# Substitutions in a minibinder against a bacterial plasmid stabilization protein

The target was a bacterial plasmid stabilization protein, or possibly one domain of it. Its binding site combined β-strands, whose edges offered backbone hydrogen bonds, with helices bearing both hydrophobic and charged side chains.

Target sequence: MNIKDIILLDDVVIDLKIAEEFYEKQNKGLGNYFRDTIISDIESLWLYAGIHNKIFKNIYRLLSKRFPYAIYYKKINI

Starting binder, 72 residues: QLQVLVKPRPPDDDDDDDDAGDANIREYRYIDSRMDAYIEALEDPDARSYRLSRNGESLREALEAALDAAAQ

Here is the predicted structure of the unmutated complex.
Amino acid sequence: MNIKDIILLDDVVIDLKIAEEFYEKQNKGLGNYFRDTIISDIESLWLYAGIHNKIFKNIYRLLSKRFPYAIYYKKINI
Amino acid sequence: QLQVLVKPRPPDDDDDDDDAGDANIREYRYIDSRMDAYIEALEDPDARSYRLSRNGESLREALEAALDAAAQ
């Protein structure tokens, strides 16, 4: 697949910020580690979009290995 | 273009063959509905979204900037 753009819904920024604050409250520095991990997972889609499990119709799920979060993605034409 | 959402998954990720699938299906349907509504909003110039392009800037820098802006 030739991916030119990754589009994050506004929900993504809000949800990641809430989760980052949650983890930082548990341990100093854990919020930053969470953010870095999720960003790296999203960055991997430049290379690996399409190889993950398809969970529903044309929606794929990338499971973060370090945190209990899933990255759902769908290719849109245009 | 690739639409992305990030959501917590259920704490029990070993239940992929259980009746807990109803809860997962409801989440999957919600995610599909959210993405479909968002696709429609992309045609609306007033819709809010973050577009991260591969134009020489790293995705990391753009997303970190968006997260830092949300902290304000």

Nothing was measured: all structures and effects on binding were computed predictions.

The binder's first strand ran between two target strands, pairing with target D5 and I7 on one side and the stretch from A70 to I76 on the other. Its second strand paired with target I6 and L8. Its second helix lay across the target's sheet, and its third against the target's helices. A script chose the substitutions, and each trial was compared with the parent sequence, the best design up to that point.

## Trial 1: R54H

Binder R54, in the loop after the second strand, rested against target W46. Histidine there was predicted to be neutral and was not kept. It preserved the W46 contact and made a backbone hydrogen bond to target K4, suggesting that either flat side-chain group could sit beside the tryptophan.

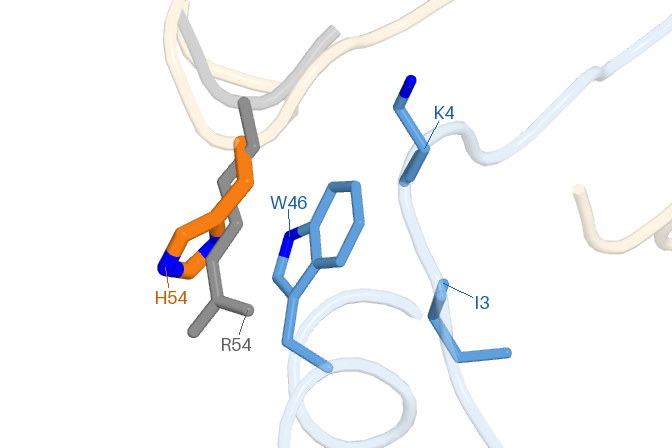
R54H near target I3, K4 and W46, with the old side chain gray, the new one orange and target residues blue. In every panel, a dashed line is a polar contact in that particular model; the description keeps to bonds found in a majority of the models.

## Trial 2: Q1M, Q3R and L67I

In the binder's first strand, Q1 touched target D5, I7 and I78, while Q3 touched target L9 and I76. Binder L67, in the third helix, met target V13, L16 and R35. Predicted affinity rose, and all three substitutions entered the parent sequence.

M1 and R3 both lay against target I7 and preserved the strand pairing, while I67 touched target V13 and K17. The binder's second helix also changed its contacts, with Y38 and I39 gaining some and Y28 losing some. No single substitution could be credited.

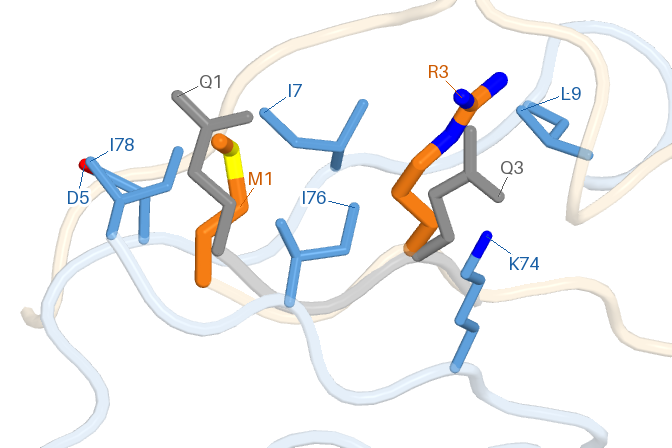
Q1M and Q3R with target D5, I7, L9, K74, I76 and I78.

## Trial 3: A23E

Binder A23, in the second helix, had no consistent contact with the target. Glutamate left predicted affinity about level, so the parent sequence stood. The new side chain found no partner either, and probably lay too far away to matter.

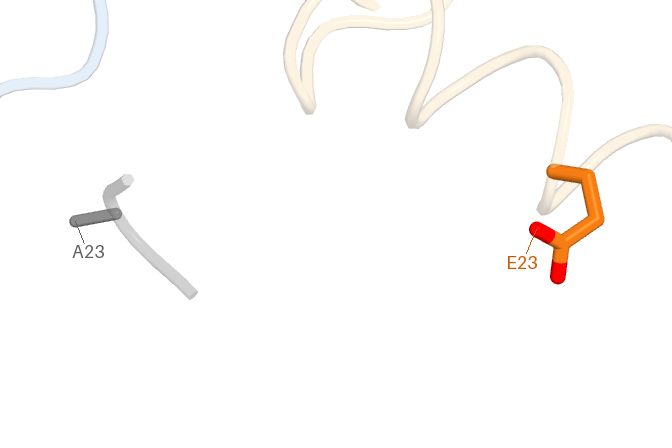
A23E, with the old binder laid onto the new pose and no target residue near enough to draw.

## Trial 4: L2S, R9D and A66L

Binder L2, in the first strand, nestled among target I3, L45, A49, Y73 and K75. R9, just beyond that strand, touched target L63, P68, Y69 and A70, and A66 in the third helix touched target V13. The combination was computed to be unfavorable and was discarded.

S2 and D9 retained only their backbone hydrogen bonds, whereas L66 still met target V13. Lost packing at either end of the strand was the likely cause, although this trial could not separate the substitutions.

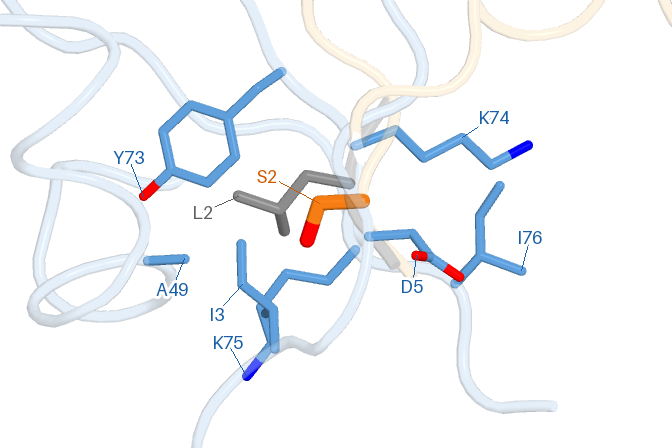
L2S among target I3, A49, Y73 and K75.

## Trial 5: L2G, P8I and A66L

Binder L2 occupied the pocket around target L45 and Y73, P8 ended the first strand against target Y69, and A66 faced target V13. Together these substitutions were expected to hurt binding, and they were dropped.

The variant could not be placed reliably on the target, so its contacts offered no explanation. Glycine removes a side chain and tends to destabilize strands, which may have contributed.

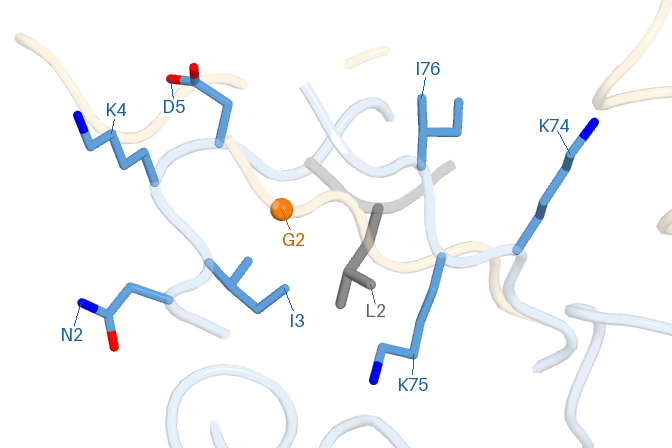
L2G near target I3, D5 and K75, with the variant laid onto the earlier design's pose.

## Trial 6: G21A, Y38I and L63I

In the binder's second helix, G21 had no regular partner and Y38 touched target Y72. L63, in the third helix, met target L16 and I39. The set was predicted to be neutral and was not adopted.

A21 stayed clear of the interface, I38 still touched target Y72, and I63 met target L8, I39 and I42. The salt bridge from binder K7 to target D11 was lost. Isoleucine seemed an adequate hydrophobic replacement at both contacting positions.

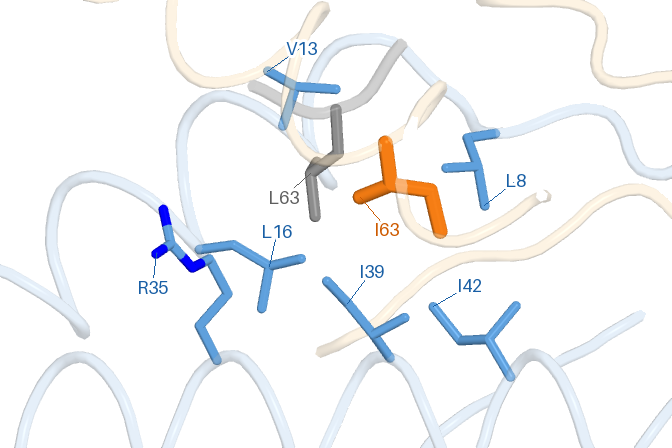
L63I with target L8, L16, I39 and I42.

## Trial 7: M1W, R29L and I39V

Binder M1 lay against target I7 and paired with the backbone of target I76. In the second helix, R29 had no lasting contact and I39 touched target F56 and I59. Predicted affinity fell, and the parent sequence was retained.

No dependable bound arrangement emerged. A bulky tryptophan at the strand tip or a shorter side chain at position 39 might have been responsible, but the cause remained unresolved.

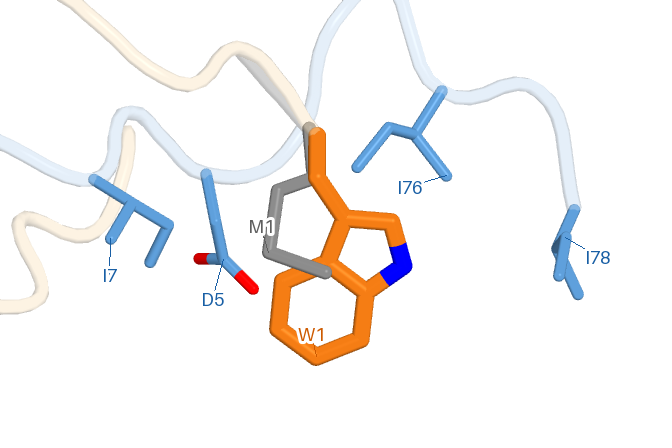
M1W with target D5, I7, I76 and I78.

## Trial 8: E43L, L52F and A71L

Binder E43, in the second helix, touched target K74. L52, in the second strand, lay against target I6 and L8, and A71, near the C terminus, touched target K17. The trio was predicted to be beneficial and was carried forward.

The leucines kept the same lysine partners, and F52 kept both the contact with target L8 and the backbone bond to target I6. Binder R54 gained hydrogen bonds to the backbone of target I3 and W46. Leucine can cover the hydrocarbon stem of a lysine, so better nonpolar packing was plausible, though the gain belonged to the set as a whole.

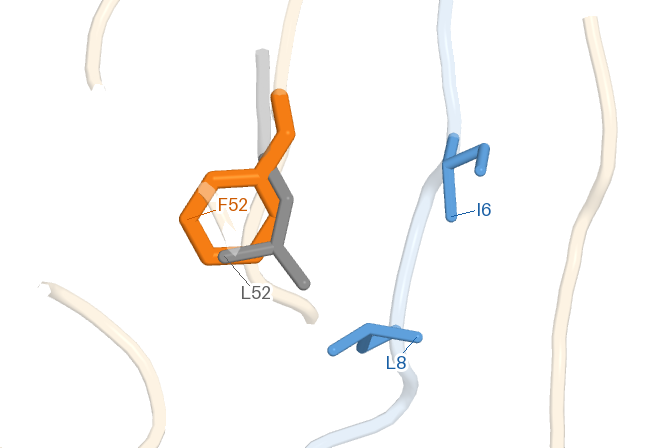
L52F beside target I6 and L8.

## Trial 9: S49G

Binder S49, at the start of the second strand, touched target L9 and made a backbone hydrogen bond with target D10. Glycine was computed to be favorable and joined the parent sequence.

G49 only grazed the target from I7 to D10, and binder R48 and Y50 lost their packing against target D10. The contacts did not explain the gain, though glycine may have allowed a less strained backbone.

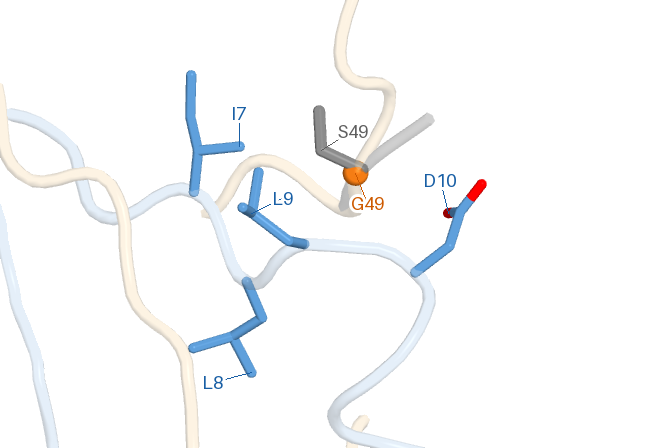
S49G alongside target I7, L8, L9 and D10.

## Trial 10: R60D

From the third helix, binder R60 formed salt bridges with target D36 and E43, hydrogen-bonded to target S40 and leaned on target I39. Reversing its charge was predicted to be deleterious, so arginine stayed.

D60 found a salt bridge with target R35, but lost the original polar contacts and sat close to target D36. Repulsion from this acidic patch probably added to the cost.

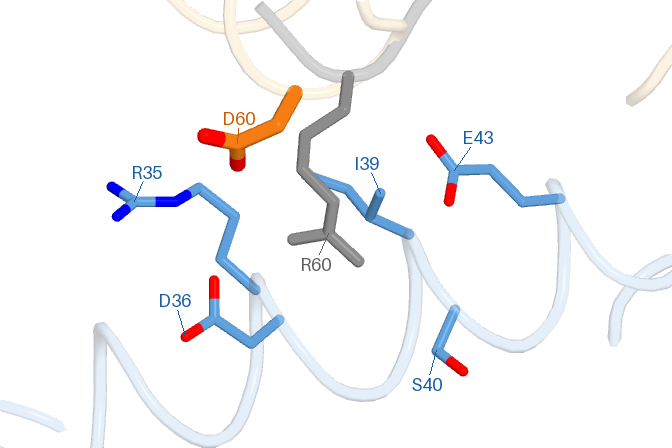
R60D facing target R35, D36, I39, S40 and E43.

## Trial 11: L63N

Binder L63 reached from the third helix to target L8 and I39. With asparagine, predicted affinity fell sharply, and the substitution was rejected.

N63 made only glancing contact with target V13, L16, R35 and I39. An amide gives up water when buried, and this largely hydrophobic surface probably offered little in return.

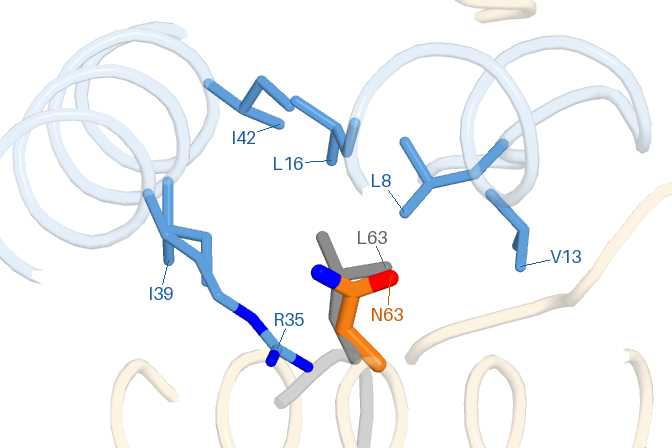
L63N among target L8, V13, L16, R35, I39 and I42.

## Trial 12: V4F

Binder V4, midway along the first strand, touched target L8 and paired with the backbone of target I7 and L9. Phenylalanine was computed to be strongly unfavorable and was not retained.

The pairing survived, and the ring touched target I6, L8, V12, I42, I71 and Y73. Elsewhere, binder K7 lost its salt bridge with target D11. The extra neighbors most likely reflected crowding, with a large ring wedged into a core that suited valine.

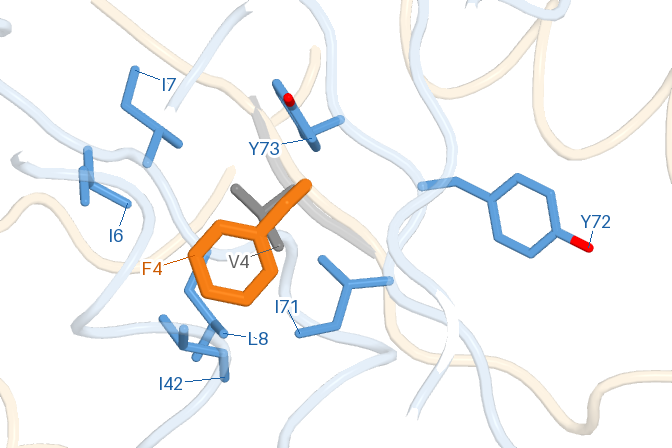
V4F surrounded by target I6, L8, I42, I71 and Y73.

## Trial 13: A66I

Binder A66 presented its methyl group to target V13. Isoleucine was expected neither to help nor to hurt, and alanine remained. I66 touched the same valine, while binder A70 lost contact with target K17. The added bulk apparently brought no net advantage.

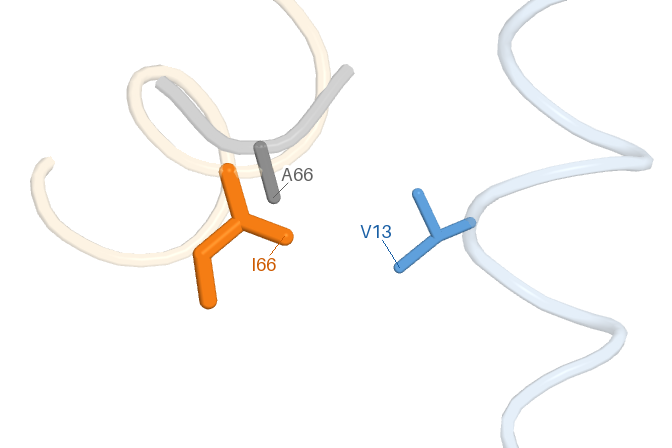
A66I opposite target V13.

## Trial 14: E64S

Binder E64, in the third helix, leaned on target I39. Predicted affinity was essentially unchanged with serine, which was not carried forward. S64 traded that contact for a backbone hydrogen bond with target R35. The glutamate had formed no salt bridge to the target, perhaps explaining why its charge was dispensable.

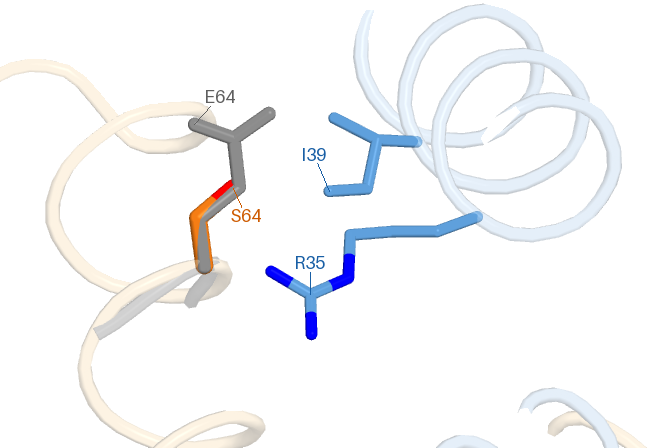
E64S near target R35 and I39.

## Trial 15: L2D, R3K and L43E

Binder L2 filled the pocket lined by target I3, I6, L45, A49, Y73 and K75. R3 paired with target K74 and touched target I76, and L43 met target I59 and K74. These substitutions were predicted to be highly deleterious and were discarded.

Of the pocket residues, D2 touched only target I3. K3 shifted to target I7, and binder E43 kept only target I59. Backbone bonds to target I7, K74 and I76 disappeared from the strand's tip. A charge in the hydrophobic pocket may have pried it loose, although that substitution was not isolated.

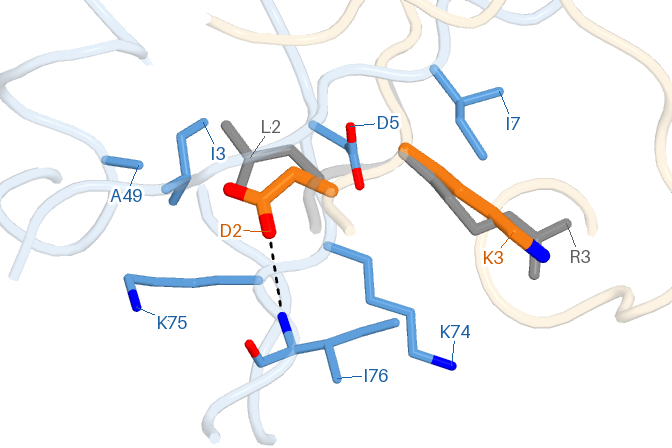
L2D and R3K with target I3, D5, I7, K74 and I76.

## Trial 16: A66L

Binder A66, still facing target V13 from the third helix, was changed to leucine on its own. This was expected to help binding, and it entered the parent sequence.

L66 had the same partner, so the contacts did not reveal why it outperformed isoleucine. Leucine branches farther from the backbone and suits helices better, which may have mattered. The result also suggested that the accompanying substitutions caused the predicted losses in trials 4 and 5, though the parent sequence had since changed.

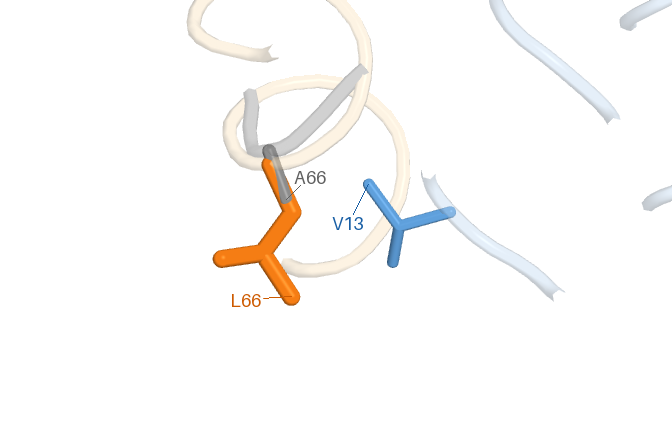
A66L opposite target V13.

## Trial 17: L2S

Binder L2, enclosed by target I3, I6, L45, A49, Y73 and K75, was the only residue changed. Predicted affinity fell steeply, and leucine was kept.

S2 preserved the backbone bonds to target D5 and I7 but lost all the pocket contacts. Strand pairing alone apparently could not compensate for an empty pocket.

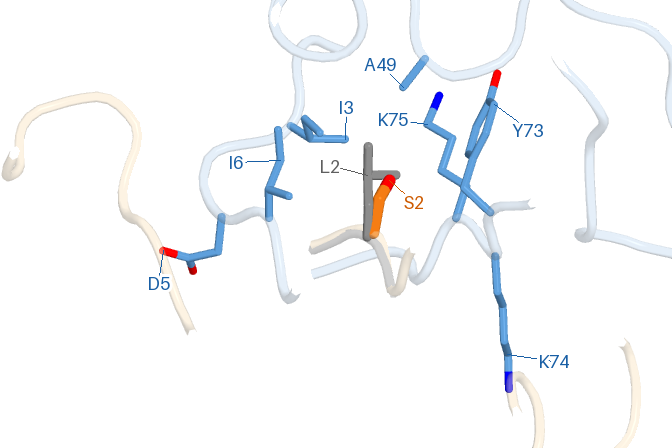
L2S with target I3, I6, A49, Y73 and K75.

## The final design

The best design came from trial 16. It carried Q1M, Q3R, E43L, S49G, L52F, A66L, L67I and A71L, had a confidently modelled interface, and was predicted to bind far better than the start.

Final sequence: MLRVLVKPRPPDDDDDDDDAGDANIREYRYIDSRMDAYIEALLDPDARGYRFSRNGESLREALEALIDAALQ

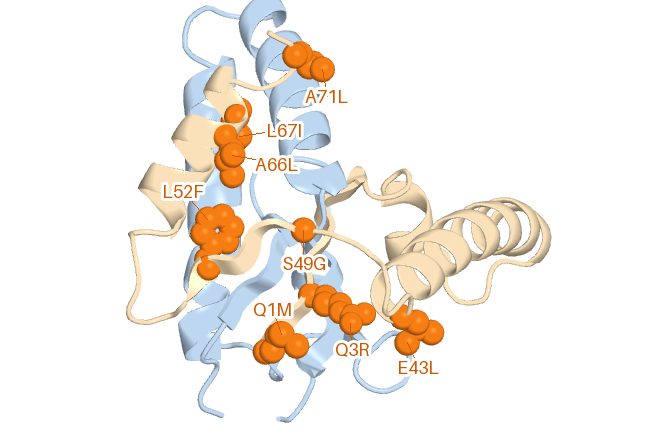
The final complex, with the target pale blue, the binder pale orange and side chains that differ from the start as orange spheres.

## What this target wants from a binder

The predictions favored a first strand paired with the target along both edges, supported by a second strand and by helices covering hydrophobic surfaces. Single substitutions gave the clearest preferences: leucine at binder position 2 to fill the pocket, a compact valine at 4, arginine at 60 facing target D36 and E43, and an aliphatic residue at 63. Glycine was preferred to serine at 49, and leucine to alanine or isoleucine at 66.

Binder M1, R3 and I67 were favored only as a group, as were L43, F52 and L71. Positions 23, 54 and 64 tolerated the replacements tried.

The predictions argued against polar side chains at binder positions 2 and 63, a bulky ring at 4, and a negative charge at 60. A close fit in size and chemistry appeared to matter more than touching additional target residues.